# Varying a minibinder against a PAS domain-containing protein

The minibinder covers a surface of helices, strands and loops on a PAS domain-containing protein from Erythrobacteraceae, where hydrophobic side chains lie among charged ones. All structures and binding effects described here come from computation, not measurement.

Target sequence: MGDGGIDQGQLDRLFTSALEAAVARIEKDGHFFPLVFELRANGIIHNLAVLDLAPINGSEGVRERLAELLRPRAESGKIHAVAIVLHRPSEKAFCVQMRASNYSRDIEVPFSIGVEGLIRRRRRVTLGDFTAEQATNAIF

Starting binder: MELTPDQRSAYEFARDALAIIRREAEAVIAAGKKPRKLVIVYNHSEAGNGELEFYEVDPENGNYEEVLEEVREALLQ

Predicted starting complex, target first:
Amino acid sequence: MGDGGIDQGQLDRLFTSALEAAVARIEKDGHFFPLVFELRANGIIHNLAVLDLAPINGSEGVRERLAELLRPRAESGKIHAVAIVLHRPSEKAFCVQMRASNYSRDIEVPFSIGVEGLIRRRRRVTLGDFTAEQATNAIF
Amino acid sequence: MELTPDQRSAYEFARDALAIIRREAEAVIAAGKKPRKLVIVYNHSEAGNGELEFYEVDPENGNYEEVLEEVREALLQ
């Protein structure tokens, strides 16, 4: 195993894990609570569930609380990157917030939900074009 | 029974999340208001498509330690 918590291949694996989890949850349940994925210093990606922390000021409150949870873990050196996935139902999208010491981007993932099958009706997610924006790094 | 390092990391995340909930609930109570019941959602799967586990937190009953123990027990399974 390499010792790079920051190499692009591992960041891509982290994003893919977060993306697939979000799609799976939307297909299964139609929604999801925030998901947190950690890229550990040893290269292992670990999925953590996050509480529905009732936000006092909407999504900014959720972001502040997640930063409070994750910042000490980043400062301890035990994690090298995180991906935070937030569902934005009014915008028909979800956002994957990627954070590492030298990388901080929000990736917007638009999606639509169709119904598949005539007898066993199942949700199917179709993804639109991703866009990425530089973001303030409140964690690393 | 000992948690692996990965299980320990998840446990500590849950512990720290509960501490934030406790702090906020105490502030609501101090303001003379009723705190909400809350749910911790936990997912053990690395792929993120495993079963969600829901842990109800009731600040009026103060069940934080019981919830955290339930998380520990689920991690050891």
């Amino acid at each position: 195993m390499g010792d790079g918590g920051i190499d692009q291949g591992q960041l891509d694996r982290l994003f893919t894990s977060a993306l697939e989890a979000a799609v799976a949850r939307i297909e299964k349940d139609g929604h999801f609570f925030p998901l947190v994925f950690e890229l550990r210093a040893n290269g292992i990606i670990h999925n953590l569930a996050v509480l529905d922390l009732a936000p006092i000021n909407g999504s900014e409150g959720v972001r502040e609380r997640l930063a409070e949870l994750l910042r000490p873990r980043a400062e301890s050196g035990k994690i090298h990157a995180v991906a935070i996935v937030l569902h934005r139902p009014s915008e028909k999208a979800f956002c994957v917030q990627m954070r590492a010491s030298n990388y901080s981007r929000d990736i917007e993932v638009p999606f639509s939900i169709g119904v598949e099958g005539l007898i066993r009706r199942r949700r199917r997610v179709t993804l639109g074009d991703f866009t990425a924006e530089q973001a303030t790094n409140a964690i690393f | 029974m000992e948690l692996t390092p990965d299980q320990r990391s998840a446990y500590e995340f849950a512990r720290d999340a509960l501490a934030i909930i406790r702090r906020e609930a105490e502030a609501v109570i101090a303001a003379g208001k009723k705190p909400r019941k809350l749910v911790i959602v936990y997912n053990h799967s690395e792929a993120g498509n495993g079963e969600l586990e829901f842990y109800e937190v009731d600040p009026e009953n103060g069940n934080y330690e019981e919830v955290l123990e339930e998380v520990r027990e689920a991690l050891l399974q």

Target residues are always marked as such; all others belong to the binder. Each variant is made from, and compared with, the best design so far.

## V41->M

What does methionine do at position 41, in the binder's first strand?

Predicted affinity is about the same, so valine stays. Both residues touch target F33, while the other side-chain contact shifts from target A49 to V50. The backbone hydrogen bond to target V50 survives, which may explain the tolerance.

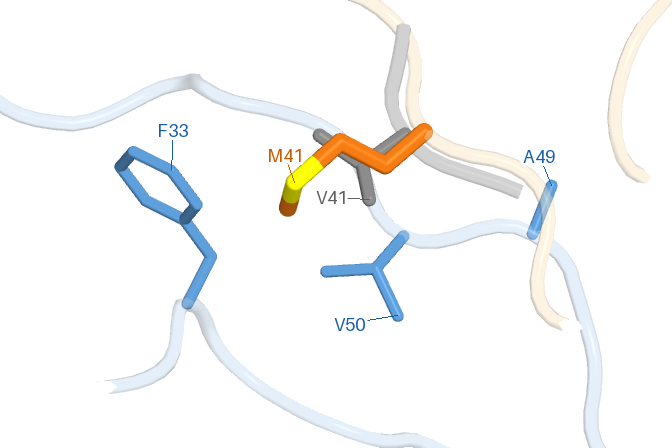
V41->M beside target F33, A49 and V50, with the old side chain gray, the new one orange and target residues blue. Each close-up shows one of several predicted models, with close polar atoms joined by dashes; a bond that most other predictions lack is treated as absent in the text.

## F13->H and A17->Q

How does the first helix respond to the polar pair F13->H and A17->Q?

Computed binding goes down sharply, and the pair is dropped. F13 originally rests against target L48, L69, L70 and R73, and A17 against target L51 and L69. The variant cannot be placed reliably on the target. Burying polar groups among leucines is probably costly, though neither mutation can be blamed alone.

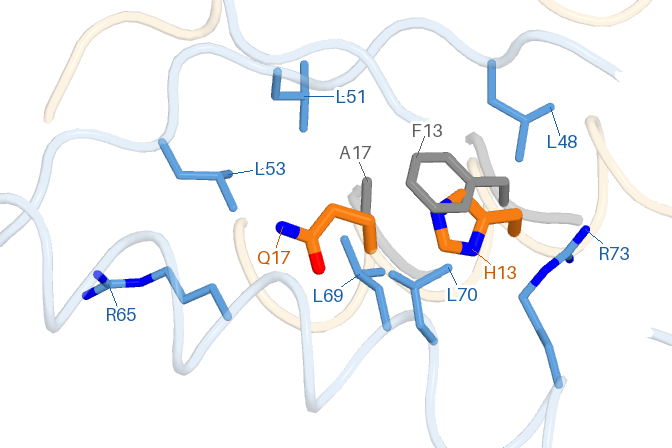
F13->H and A17->Q, overlaid on the earlier design's pose, with target L48, L51, L69 and L70.

## G50->D

What follows when loop residue G50 becomes aspartate?

Computed binding holds steady, and glycine remains. Either residue hydrogen-bonds to target R25 through its backbone, so the added charge brings no salt bridge. G48 loses its own bond to that arginine without evident cost.

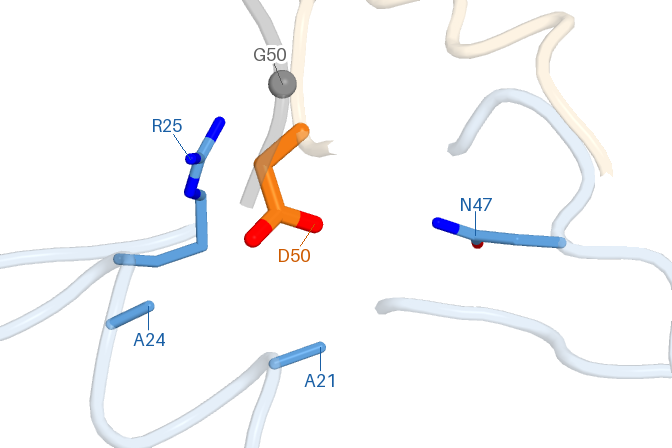
G50->D near target R25 and N47.

## F13->L

How does leucine compare with phenylalanine at helix position 13?

The two give similar predicted affinity, and F13 is retained. Leucine loses target L70 but still reaches target L48, L69 and R73, while V28 picks up target I56. An aromatic ring appears dispensable here.

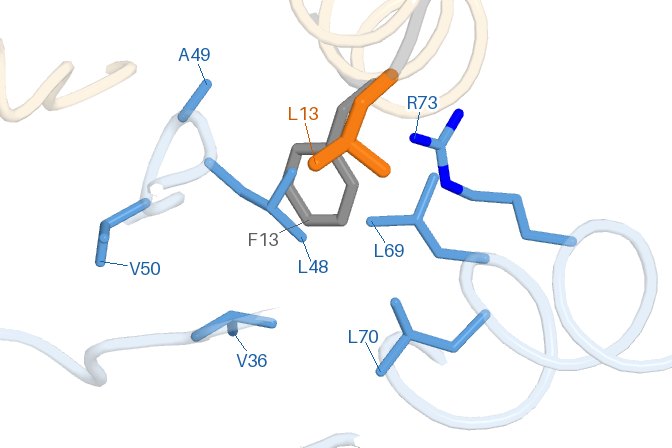
F13->L among target L48, L69, L70 and R73.

## E12->D

Does shortening E12 to aspartate in the first helix matter?

Predicted affinity hardly moves, so E12 stays. Both acids only graze target R73, consistent with a peripheral position. A new contact between F54 and target F33 brings no clear benefit.

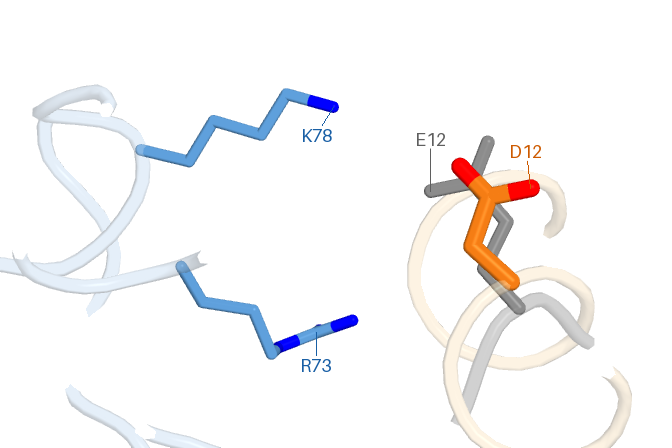
E12->D with target R73 and K78.

## F13->I

What happens with isoleucine at helix position 13?

Predicted affinity is lower, and the mutation is set aside. No reliable binding arrangement emerges to compare with phenylalanine's seat among the target leucines. Since leucine is tolerated, shape is the likely issue: isoleucine is similarly hydrophobic, but branches next to the backbone and may fit less easily.

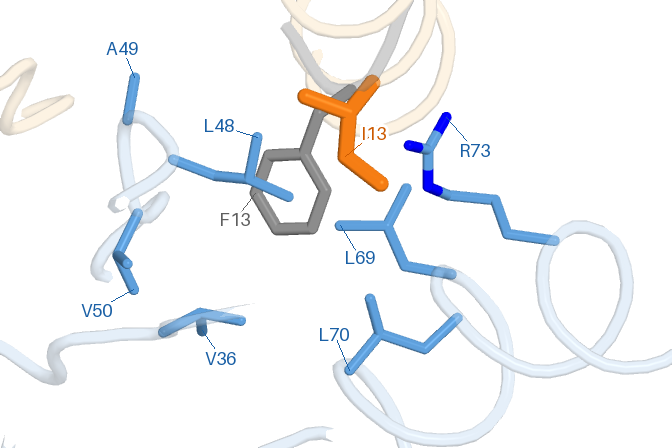
F13->I with target L48, L69, L70 and R73.

## A10->D

What is the effect of replacing A10, in the first helix, with aspartate?

Computed binding goes up, making this the best design so far. Alanine merely brushes target L48, whereas aspartate forms a salt bridge with target R40 and a hydrogen bond with target H46. The carboxylate seems to engage polar partners that a methyl group cannot use.

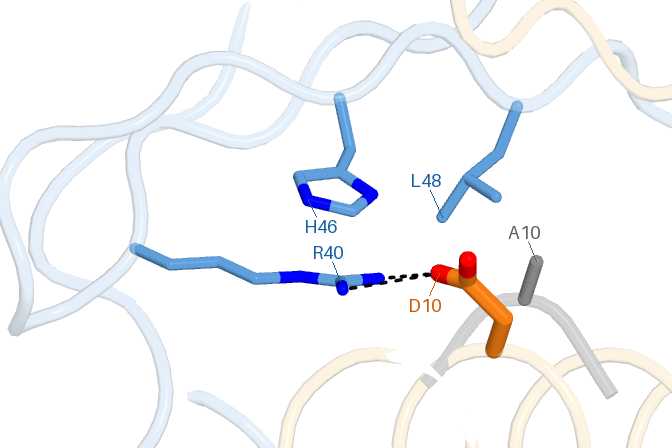
A10->D beside target R40, H46 and L48.

## V39->L and L52->D

How do V39->L in the first strand and L52->D in a loop fare together?

Predicted affinity is higher, and both are carried forward. V39 hardly reaches target L51 and D52, while L39 lies against target L53 and shares a backbone hydrogen bond with it. At binder position 52, a nonpolar contact with target R25 becomes a salt bridge, a natural match for arginine.

Elsewhere, F13 gains target V50, L38 gains target D52 and E46 gains target I44. This variant alone cannot divide the credit between its mutations.

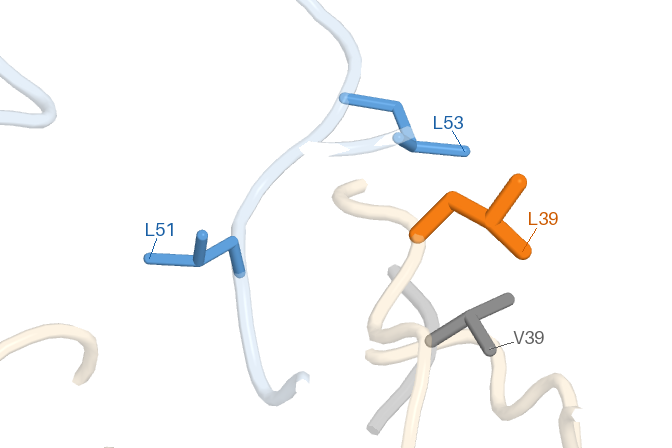
V39->L next to target L51 and L53.

## L39->V and I40->L

What comes of pairing L39->V with its strand neighbor I40->L?

Computed binding is essentially unchanged, and neither is adopted. Position 39 gives up its contact and backbone bond with target L53, and position 40 loosens against target V50. These contacts may contribute little, although a new hydrogen bond from D6 to target N42 could compensate.

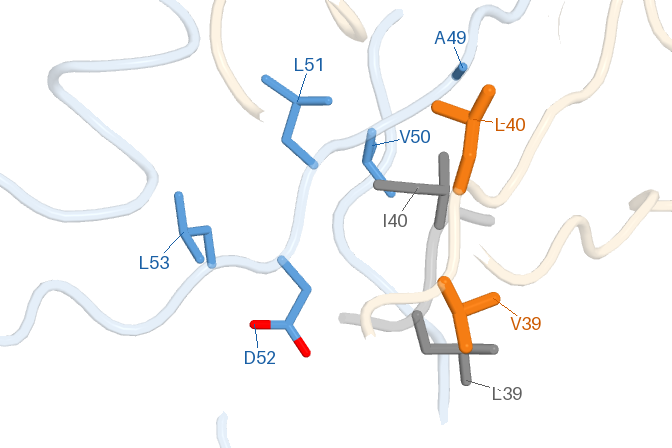
L39->V and I40->L along target V50, L51, D52 and L53.

## D10->S and E46->S

What if helix residue D10 and loop residue E46 both become serine?

Predicted affinity stays level, so both acids remain. S10 hydrogen-bonds to target R40, replacing aspartate's salt bridge and its contacts with target H46 and L48. S46 loses the contact with target I44, while E51 gains a salt bridge to target K28. A hydrogen bond to target R40 may be enough at position 10.

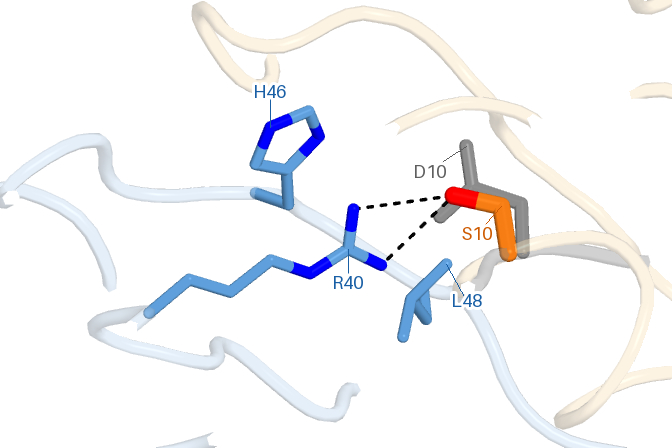
D10->S with target R40, H46 and L48.

## I40->L

What does the strand mutation I40->L do alone?

It leaves computed binding much as it was and is not kept. The side chain trades target V50 for target L51, which A17 and I21 now also touch, and N43 loses its hydrogen bond to target N47. This looks like an even exchange.

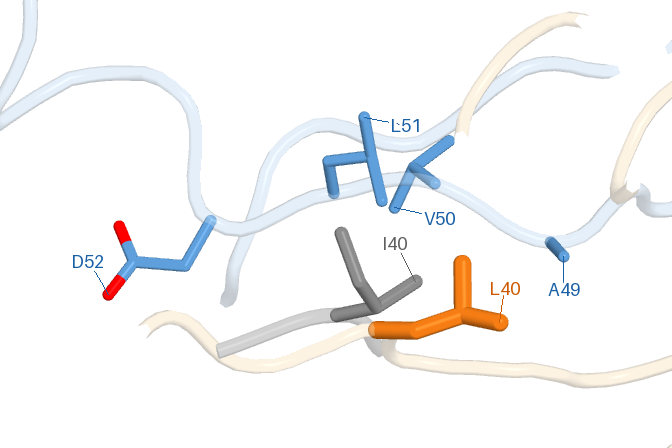
I40->L beside target V50 and L51.

## D10->S and Y42->M

How does the binder fare with D10->S in the helix and Y42->M in the strand?

There is little change in predicted affinity, and the best design so far stands. Serine again hydrogen-bonds to target R40. Methionine touches target A49 but lacks tyrosine's backbone bond to it and its contacts with target L48 and V50. The tyrosine ring therefore seems inessential.

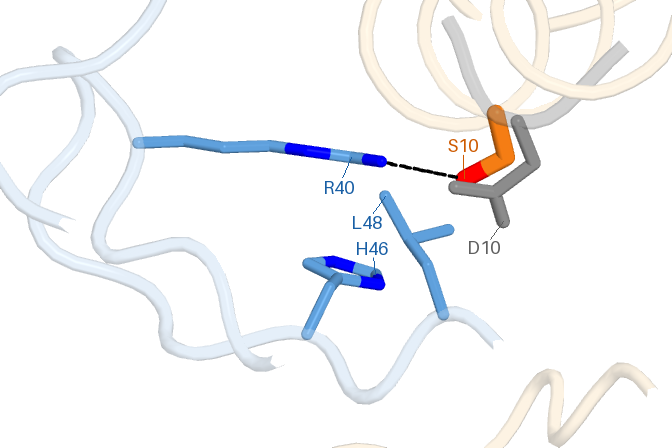
D10->S near target R40, H46 and L48.

## S9->D and N43->D

What results from placing aspartates at helix residue S9 and loop residue N43?

Computed binding goes down, so both are discarded. D9 keeps the backbone bond to target R73 but loses serine's side-chain bond, forming a salt bridge with target K78 instead. Position 43 leaves target N47 for a salt bridge with target R25.

R36, L38 and E46 also lose contacts. The new charge pairs may not repay these losses and the cost of stripping water from carboxylates, but the mutations' separate effects are unknown.

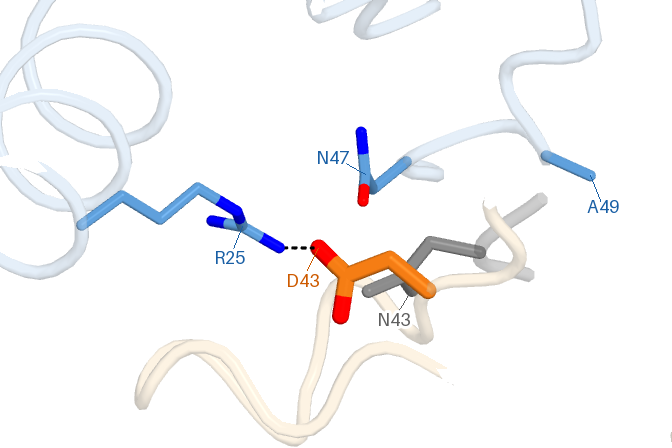
N43->D with target R25, N47 and A49.

## L39->V

Does returning strand residue L39 to valine matter by itself?

Predicted affinity is comparable, and L39 stays. Valine loses the contact and backbone bond with target L53 at no clear cost. Because this variant retains binder D52, it points to L52->D as the main source of the earlier paired gain.

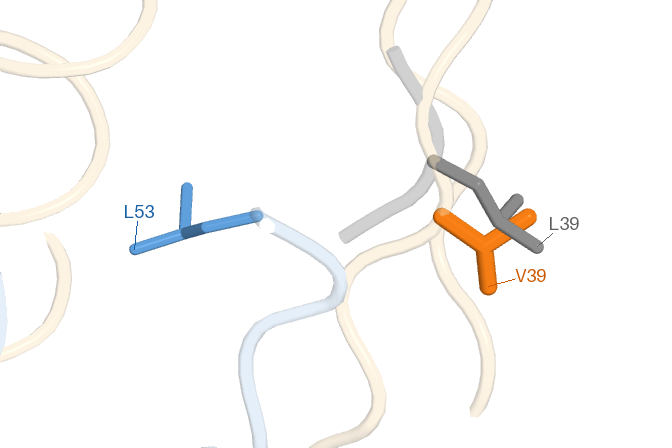
L39->V beside target L53.

## E24->D and H44->F

What happens when E24->D in the first helix accompanies H44->F in a loop?

Predicted affinity is higher, and this becomes the best design so far. The shorter acid keeps the salt bridge with target R65 and now touches target I56. Position 44 exchanges a backbone hydrogen bond to target H46 for a hydrophobic contact with target L48, while F13 gains target V36. Closer nonpolar packing is a plausible reason, but neither mutation is tested alone.

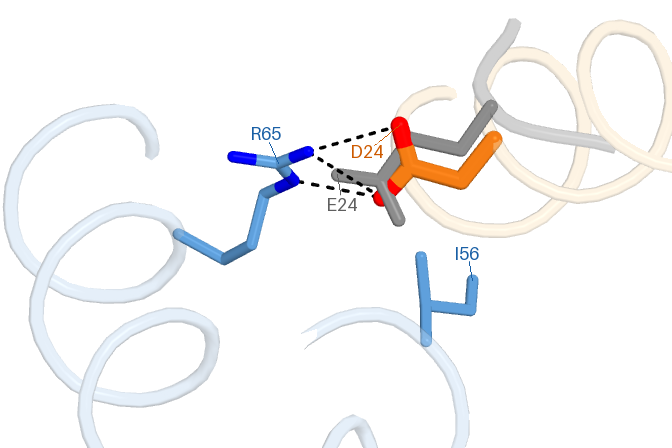
E24->D with target I56 and R65.

## I20->Y and R23->Y

How does the first helix take tyrosines in place of I20 and R23?

Computed binding goes down steeply, and neither is kept. Y20 still meets target R65 and L69 and hydrogen-bonds to target E68, but Y23 loses arginine's salt bridge to that glutamate. Farther along the helix, D6 leaves target R40 for target K78, and F13 loses target V36. The bulky rings may shift the helix, although their effects cannot be separated.

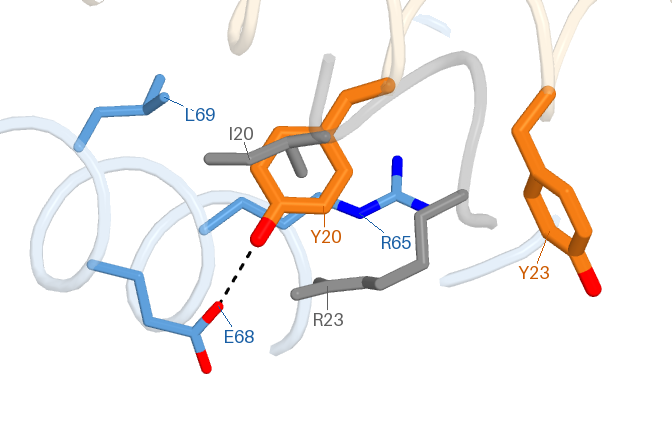
I20->Y and R23->Y facing target R65, E68 and L69.

## D16->I

What does swapping helix residue D16 for isoleucine do?

Predicted affinity is lower, so aspartate stays. Isoleucine settles against target L69, which aspartate scarcely reaches, and N43 gains a backbone hydrogen bond to target N47. These added contacts do not explain the decline.

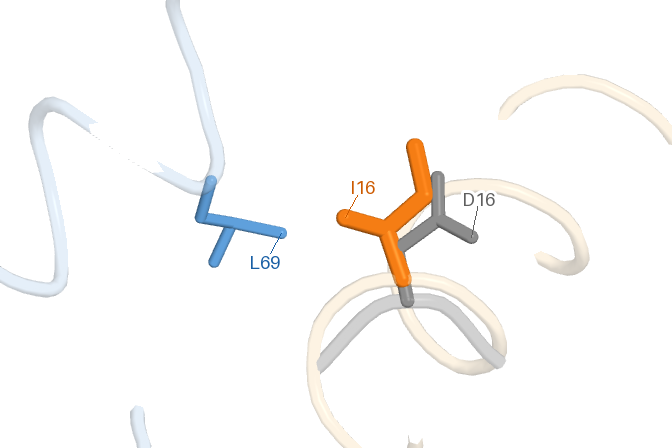
D16->I next to target L69.

## I40->L alongside D24 and F44

How does I40->L behave in the strand now that D24 and F44 are present?

Computed binding is again about the same, and I40 remains. Both side chains only skim target L51, suggesting that this position bears little load. D10 regains its hydrogen bond to target H46, and F13 trades target V36 for L70.

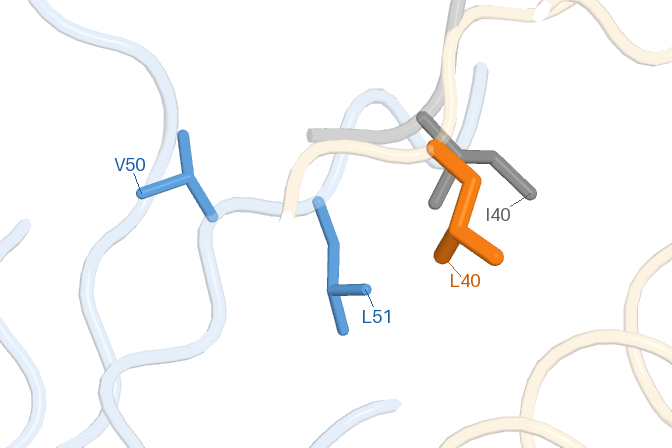
I40->L near target V50 and L51.

## The overall best design

The best design carries A10->D, E24->D, V39->L, H44->F and L52->D. Its predicted affinity is far higher than that of the start, and its interface is modelled with confidence.

Final binder: MELTPDQRSDYEFARDALAIIRRDAEAVIAAGKKPRKLLIVYNFSEAGNGEDEFYEVDPENGNYEEVLEEVREALLQ

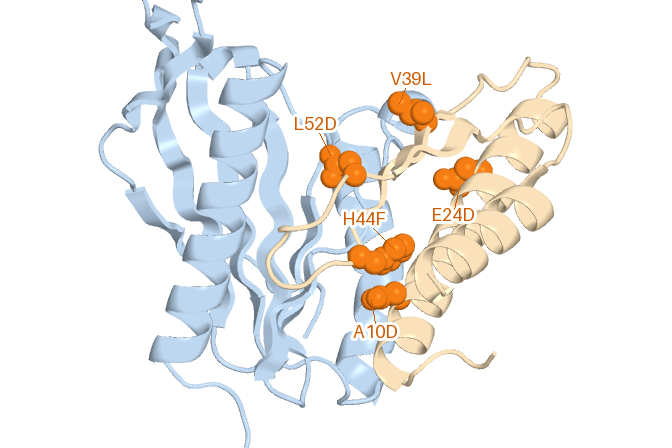
The whole final complex, with the target pale blue, the binder pale orange and side chains that differ from the start as orange spheres.

## What this target wants from a binder

The predictions favor a hydrophobic helix face, made of F13, A17, I20 and I21, over target L48, L53 and L69. Position 13 accepts phenylalanine or leucine. Beside the helix, position 41 pairs its backbone with target V50, and strand positions 39 to 42 tolerate the hydrophobic replacements tried.

Around this core, they favor polar partners for the target's arginines: aspartate or serine at position 10, alongside D6, for target R40; aspartate at 52 for target R25; and an acid at 24 for target R65. D24 is favored jointly with F44, which covers target L48. R23 supplies the opposite charge for target E68.

The predictions disfavor isoleucine at 13 or 16, the polar pair H13 and Q17, tyrosines together at 20 and 23, and aspartates together at 9 and 43. An extra salt bridge or hydrophobic contact does not by itself ensure higher predicted affinity.